# Side-chain replacements in an antibody Fv designed against a ribonuclease P protein

The target is the protein component of ribonuclease P from Chloroflexota.

Target sequence: MIAYDNQILKLKKNTDYKVVWDKGVKKVSNNMILLYLVNKKDYSRIGISSVRNYGTAVERNKIIRRIKSILYLYNFIPGKDIVLVAKKKSKSIKYENLKDEIKDLLTKSYLIHQ

Starting Fv, with the heavy and light chains each numbered sequentially: VH: QVQLQQSGPRLVRPSQTLSLTCAISGDSVRTPDSAWNWIRQSPSRGLEWLGYTFYDNKIENDYAVSVKSRITVNPDTSRNQFTLQLNSVTPEDTALYYCARSGYGFILIYWGQGTLVTVSS VL: QSALTQPASVSGSPGQSITISCTGTSSDIDGYRAVSWYQQHPDKAPKVLLYYNSRRPSGVSSRFSGSKSGNTASLTISGLQAEDQADYHCSSQDKDDNRVFGGGTKLTVL

A model of the two together, with the target as the first chain:
Amino acid sequence: MIAYDNQILKLKKNTDYKVVWDKGVKKVSNNMILLYLVNKKDYSRIGISSVRNYGTAVERNKIIRRIKSILYLYNFIPGKDIVLVAKKKSKSIKYENLKDEIKDLLTKSYLIHQ
Amino acid sequence: QVQLQQSGPRLVRPSQTLSLTCAISGDSVRTPDSAWNWIRQSPSRGLEWLGYTFYDNKIENDYAVSVKSRITVNPDTSRNQFTLQLNSVTPEDTALYYCARSGYGFILIYWGQGTLVTVSS
Amino acid sequence: QSALTQPASVSGSPGQSITISCTGTSSDIDGYRAVSWYQQHPDKAPKVLLYYNSRRPSGVSSRFSGSKSGNTASLTISGLQAEDQADYHCSSQDKDDNRVFGGGTKLTVL
Repeated sequence: MIAYDNQILKLKKNTDYKVVWDKGVKKVSNNMILLYLVNKKDYSRIGISSVRNYGTAVERNKIIRRIKSILYLYNFIPGKDIVLVAKKKSKSIKYENLKDEIKDLLTKSYLIHQ
Repeated sequence: QVQLQQSGPRLVRPSQTLSLTCAISGDSVRTPDSAWNWIRQSPSRGLEWLGYTFYDNKIENDYAVSVKSRITVNPDTSRNQFTLQLNSVTPEDTALYYCARSGYGFILIYWGQGTLVTVSS
Repeated sequence: QSALTQPASVSGSPGQSITISCTGTSSDIDGYRAVSWYQQHPDKAPKVLLYYNSRRPSGVSSRFSGSKSGNTASLTISGLQAEDQADYHCSSQDKDDNRVFGGGTKLTVL
């Protein structure tokens, strides 16, 4: 058994999202917004969302599933609350380009193990 | 390689403030992936985490509930060290005190040598 | 009265395997909480043996292995050697995020 054996622990409470939005470090890329802060826990939590008025429920669910599958590729450094937000531009992005963009954001922010 | 060297008095009278210093070599107290901890050990209570300090855009602290009202942990960037201050000590604060460096996830890889502090009249 | 319960002592003979348990009370140490293990020889600071339940830092023998199931973590030492005689401490966070250590286990190698 490994401490974070590729499962993504979920950031569930709205109040926790608000803390990350209000106090977190913000990084913006072409298709994504990344926010994160230190949570003082021995594990990391990840929330995935889209901007307001992103599109249809189908489009929103599709991008969220895609981001989730990408995040499962990585081992996260513990102790961070992380929010990834899809921007409207992400509706038409190819999977490989989204994957590269997310990897770059996470790497530059020291959120994943190399 | 990170090394931690402790200093401070070994005898403190009840009601006074216990002050200890941990000097850091091989890393900076401001390193963003590190937290700087104090832990103590006694026969009756074993190992107890007391608190830490770290930088995350500003100085951040977290303290154990049992000592939160009496403890301060401060970094000192100019001397590359960090300190423990524990106010209003009693004989129950007699312990072997350690400083230690952790990363996120609070894995205590680097430890100081320990300082036995006796609180007695 | 630690939130993490360890046996006070265990013993084994050279070459044998032993297991030290670390159990959280009620649901304090759930499936999401990582456990670390520390070895402490007399008059020395603790040294990390395992983190994130089962990962070994560089330089720690593969004779040390770990697992966690529910609120119980286990440290297994295979091929016991005289130098393994020491105190062993588990550490984690409880449900309120307090950082806690187990009471410690004295291992005697007979």

Every structure and effect described here is a computed prediction, and none rests on a measurement.

## Light R55Y

With this replacement in CDR-L2, predicted affinity is lower than for the starting design. A flexible, positively charged side chain gives way to a neutral aromatic one, but neither design has a reliable placement on the target, so contacts cannot explain the result. The starting design remains the template, the best design so far and the one on which the next step is made.

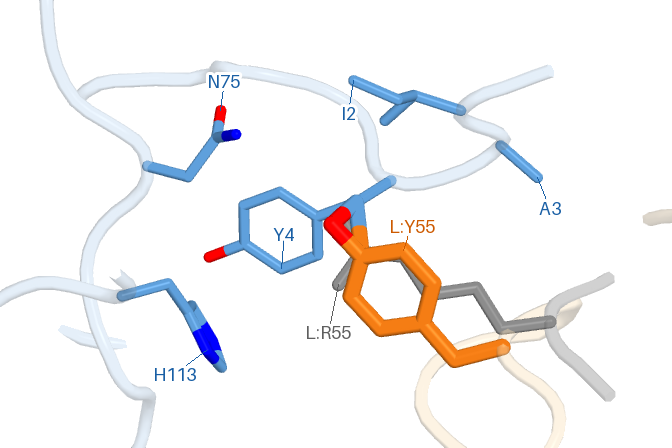
Light R55Y is shown with the old side chain in gray, the new one in orange, and target I2, A3, Y4, N75 and H113 in blue. Throughout, dashed lines are the polar contacts of just the one model drawn; the description keeps to bonds found in a majority of the models.

## Light S92R

The calculation disfavors S92R in the light chain. Arginine brings bulk and positive charge to a small polar position in CDR-L3, but the binding mode is still unresolved and the cause is unknown. The template is unchanged.

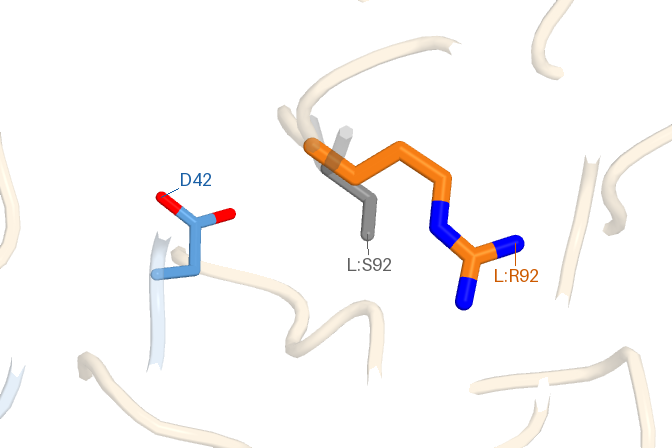
Light S92R is shown beside target D42.

## Heavy P32R + light R33N

Predicted affinity rises sharply with this pair, and the Fv now adopts a defined position on the target. Light N33, in CDR-L1, rests against target L9 and Y43 and hydrogen-bonds to Y43. Heavy R32, in CDR-H1, makes no lasting contact.

A short, neutral amide plausibly suits this lysine-rich part of the target better than arginine does. Removing the heavy-chain proline could also alter its loop, however, so neither replacement can take the credit alone. Both enter the template.

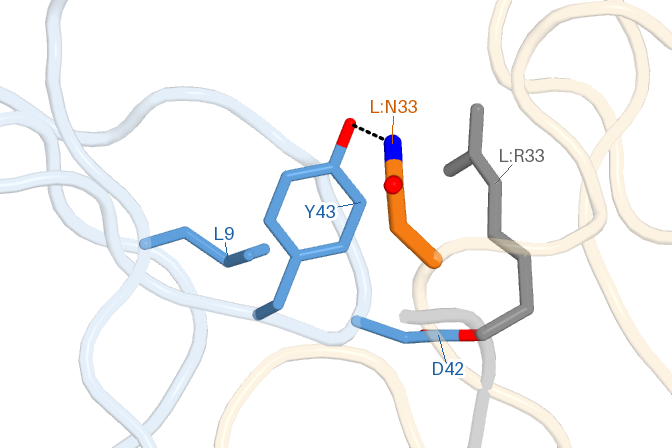
Light R33N is shown with target L9, D42 and Y43.

## Light A34G + light S54N

By the model, this variant is far less likely to bind, and its placement becomes uncertain. In the template, light A34 in CDR-L1 lies against target D42 and Y43, whereas light S54 in CDR-L2 has no consistent partner. Losing the alanine methyl group is therefore the likelier cause, although this step does not separate the replacements. Neither is kept.

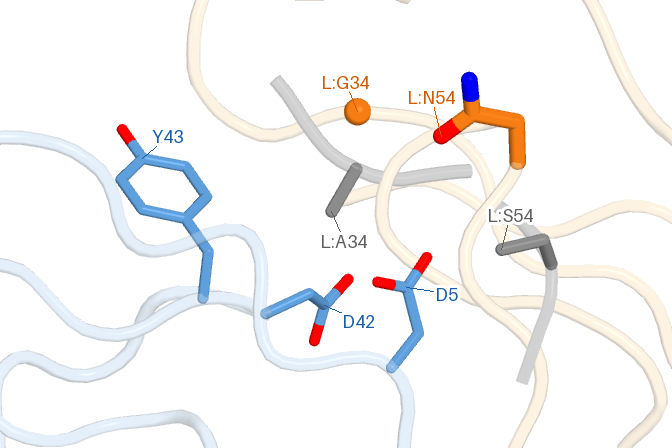
Light A34G + light S54N is shown with target D5, D42 and Y43.

## Heavy Y104R + light Y52F

Predicted affinity falls steeply when these tyrosines are replaced, and no dependable binding mode remains. In the template, heavy Y104 in CDR-H3 contacts target H113, and light Y52 in CDR-L2 contacts target Y43. Arginine exchanges a ring for a positive charge near a basic protein, while phenylalanine keeps the ring but lacks the hydroxyl. Either change could be responsible, and the template retains both tyrosines.

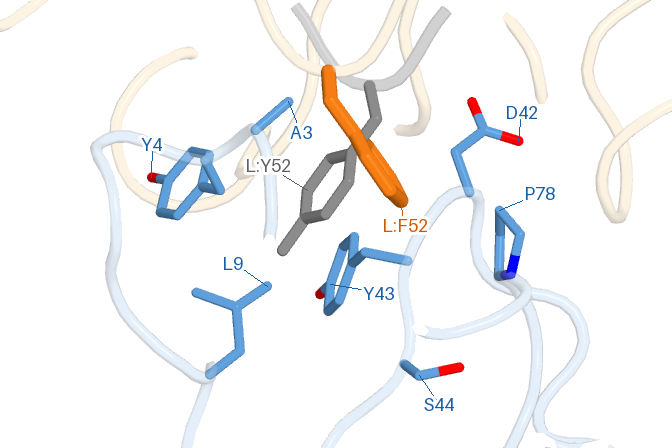
Light Y52F is shown among target residues including L9, Y43, S44 and P78.

## Light G31S + light R55Y

This pair is disfavored by the calculation. Light R55 hydrogen-bonds to the backbone of target F76, whereas Y55 lies against target N6 and N75 and hydrogen-bonds to them. In CDR-L1, light S31 only grazes target L9, where glycine has no stable contact.

Elsewhere, heavy G105 gains a backbone hydrogen bond with target P78, and light Y51 gains a hydrogen bond to target H113. Light D30, however, loses its salt bridge to target K41 and its hydrogen bond to target Y43, and light N33 leaves target L9. The new contacts apparently do not repay these losses, and the pair is dropped.

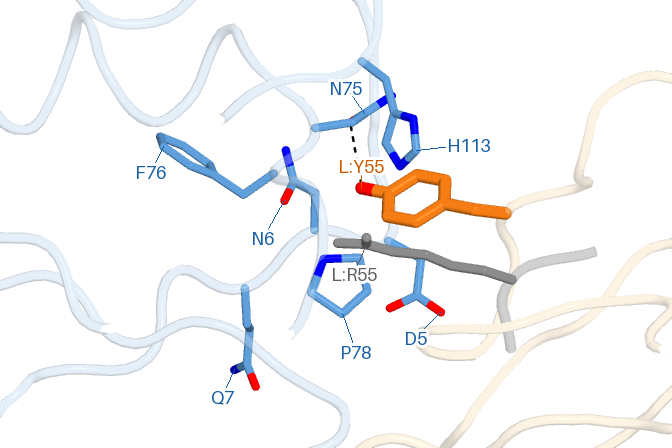
Light R55Y is shown with target residues including N6, N75, F76 and P78.

## Light A34G

With light A34G alone, predicted affinity is much lower and the Fv has no settled position. This replacement is thus sufficient for a loss like that seen together with light S54N. The methyl group probably fills space against target D42 and Y43, and glycine may also loosen CDR-L1. Alanine stays.

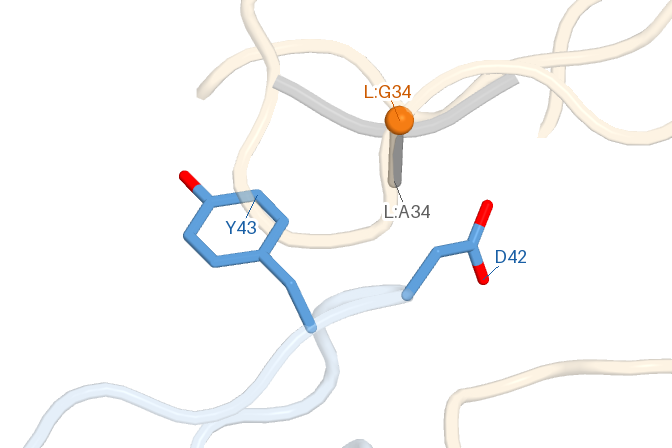
Light A34G, laid onto the template's pose, is shown with target D42 and Y43.

## Heavy F106M + light S92R

Predicted affinity is essentially unchanged by this pair. Heavy F106 in CDR-H3 sits against target V38 and K40; methionine instead lies along target K40 and K41, with a backbone hydrogen bond to target D42. Light S92 only brushes that aspartate, and R92 finds no steady partner despite its complementary charge. Light D30 again loses target K41 and Y43, and light N33 loses target L9.

Methionine may be an adequate hydrophobic substitute, but the effects of the two replacements could also cancel. The template stays as it is.

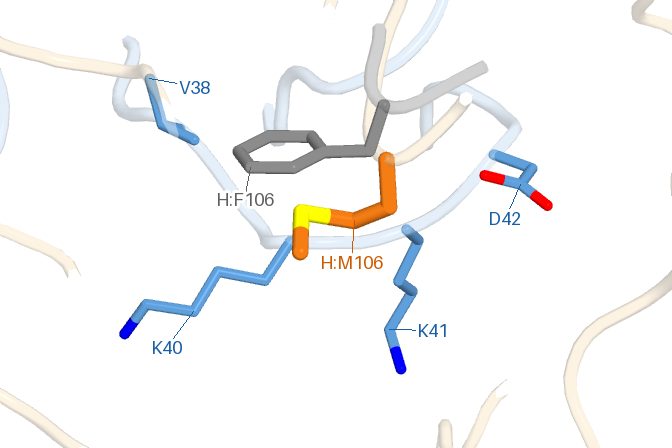
Heavy F106M is shown with target V38, K40, K41 and D42.

## Heavy D33Y + light R99L

The calculation strongly disfavors this combination and no longer places the Fv reliably. Each replacement removes a charge used in a salt bridge: heavy D33 in CDR-H1 pairs with target K80, and light R99 in CDR-L3 pairs with target D42. Their separate costs cannot be read from this step, and neither is carried forward.

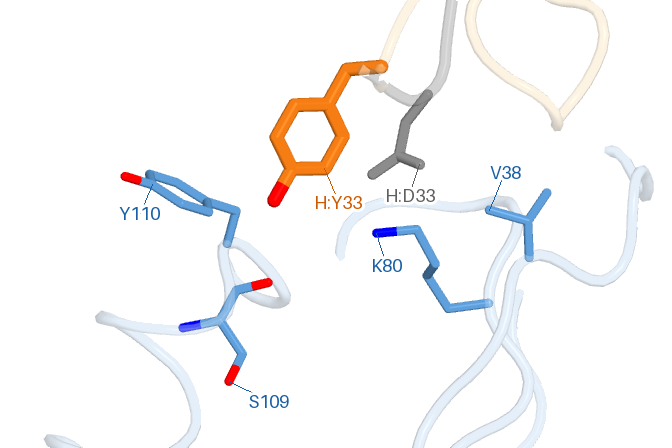
Heavy D33Y, laid onto the template's pose, is shown with target V38, K80, S109 and Y110.

## Light R99L

Predicted affinity decreases greatly with light R99L on its own, and the binding mode is again lost. Leucine can offer target D42 neither a countercharge nor a side-chain hydrogen bond, which suggests that this salt bridge anchors the interface. The previous result therefore need not imply any harm from heavy D33Y. The template keeps the arginine.

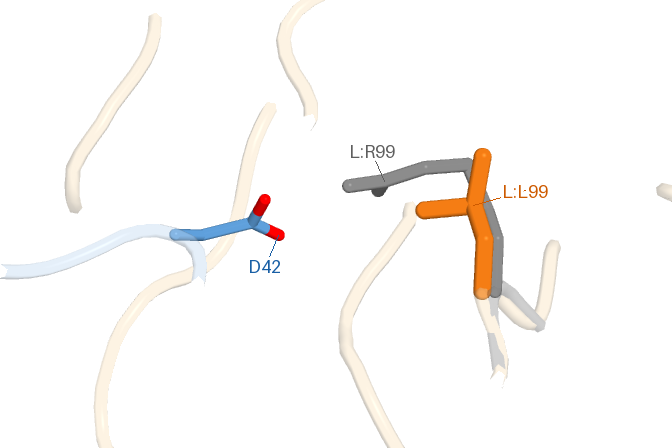
Light R99L, laid onto the template's pose, is shown beside target D42.

## Heavy F106D

The heavy F106D variant is much less likely to bind, by the model, and has no well-defined placement. An acid might seem suited to the nearby lysines, but the phenylalanine it replaces contacts target V38 and probably the hydrocarbon stem of target K40. A short carboxylate covers such a surface poorly and is costly to remove from water. The replacement is not kept.

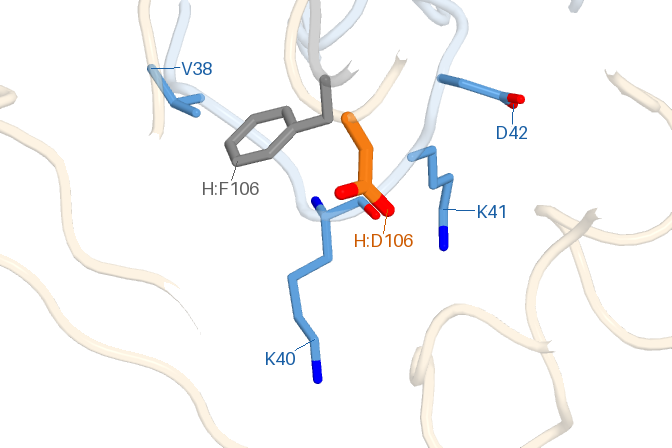
Heavy F106D is shown with target V38, K40, K41 and D42.

## Light Q93Y

Predicted affinity increases with this CDR-L3 replacement. Glutamine contacts target K41 and D42 and hydrogen-bonds to the backbone of target K40 and D42. Tyrosine gives up the bond to K40, preserves the other interactions and reaches target Y43.

The Fv also shifts. Heavy Y52 now meets target K40, and heavy F106 extends to target K41 and G79. In exchange, heavy D33 loses its salt bridge with target K80, heavy Y104 leaves target H113, and heavy I107 leaves target D42. The gain plausibly reflects both the broader ring and a better overall seating around this target loop. Light Q93Y joins the template.

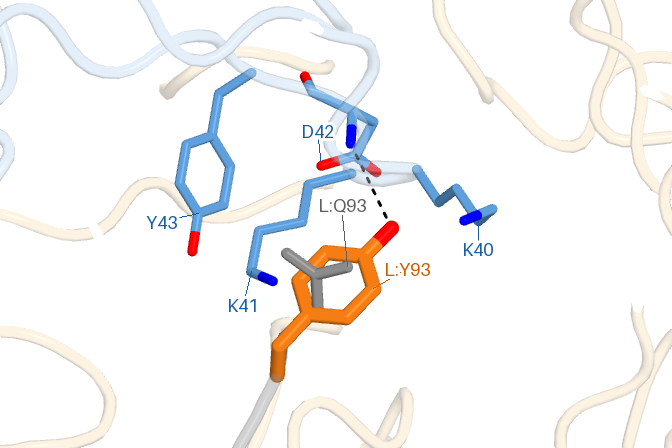
Light Q93Y is shown with target K40, K41, D42 and Y43, with the old binder laid onto the new pose.

## Heavy F106V

Against the new template, predicted affinity is far lower with heavy F106V. Valine still touches target K40 and K41 but no longer reaches target V38 or G79. Taken with the methionine and aspartate variants, this suggests that the position needs length as well as hydrophobicity. Phenylalanine is retained.

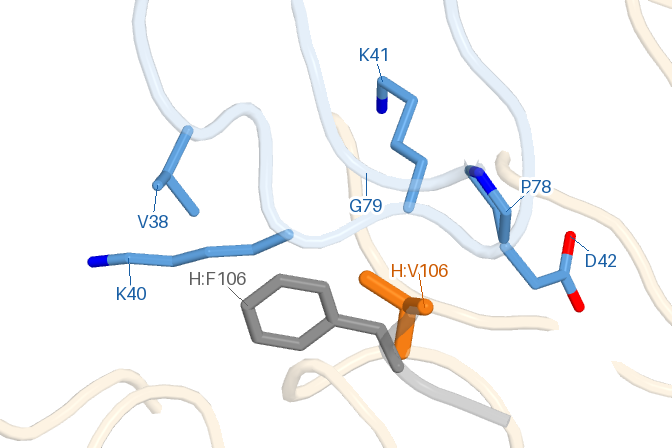
Heavy F106V is shown with target V38, K40, K41, D42, P78 and G79.

## Light Y32I + light R55Y

Predicted affinity falls with these replacements, and neither is adopted. Light Y32 in CDR-L1 lies against target K10 and K12, while isoleucine holds no persistent contact. Light Y55 trades the arginine's bond to the target F76 backbone for contact with target Y4 and D5 and a bond to the D5 backbone. Either change may contribute, although every variant containing light R55Y is disfavored.

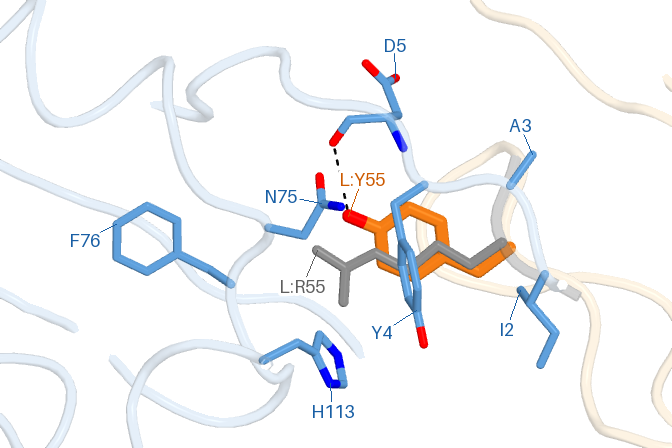
Light R55Y is shown with target residues including Y4, D5, N75 and F76.

## Heavy P32R + light R33N + light Q93Y

The best design carries these three replacements and is, by the model, far more likely to bind than the starting Fv. Its interface is predicted with moderate confidence. Neither heavy R32 nor light N33 is among its final contacts, so their contribution may be indirect.

Final sequence: VH: QVQLQQSGPRLVRPSQTLSLTCAISGDSVRTRDSAWNWIRQSPSRGLEWLGYTFYDNKIENDYAVSVKSRITVNPDTSRNQFTLQLNSVTPEDTALYYCARSGYGFILIYWGQGTLVTVSS VL: QSALTQPASVSGSPGQSITISCTGTSSDIDGYNAVSWYQQHPDKAPKVLLYYNSRRPSGVSSRFSGSKSGNTASLTISGLQAEDQADYHCSSYDKDDNRVFGGGTKLTVL

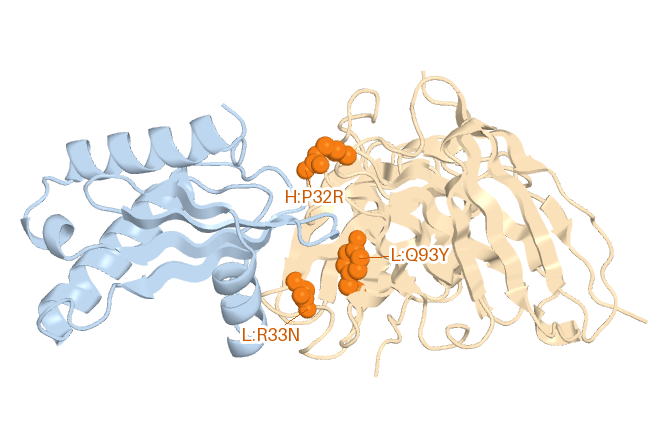
The final complex is shown with the target in pale blue, the binder in pale orange, and the side chains that differ from the start as orange spheres.

## What the target asks of a binder

The predictions favor a binder that encloses the target loop from K40 to S44. The clearest evidence supports a positive charge at light 99 for target D42, alanine at light 34 against target Y43, tyrosine at light 93 along target K41 to Y43, and a large hydrophobic side chain at heavy 106 near target V38, K40 and G79. Neutral asparagine at light 33 is favored together with heavy R32.

Around this core, heavy E60, light D97 and light D30 pair with target K40, K41 and K12, respectively, although no step tests these acids. Tyrosines at light 32, light 52 and heavy 104 supply packing surface, but are tested only in pairs of replacements. Light R55 bonds to the target backbone at F76.

The predictions argue against glycine at light 34, leucine at light 99, short or acidic side chains at heavy 106, and tyrosine at light 55. On this basic surface, they favor charge where it meets a specific partner and nonpolar bulk where the target offers a surface to cover.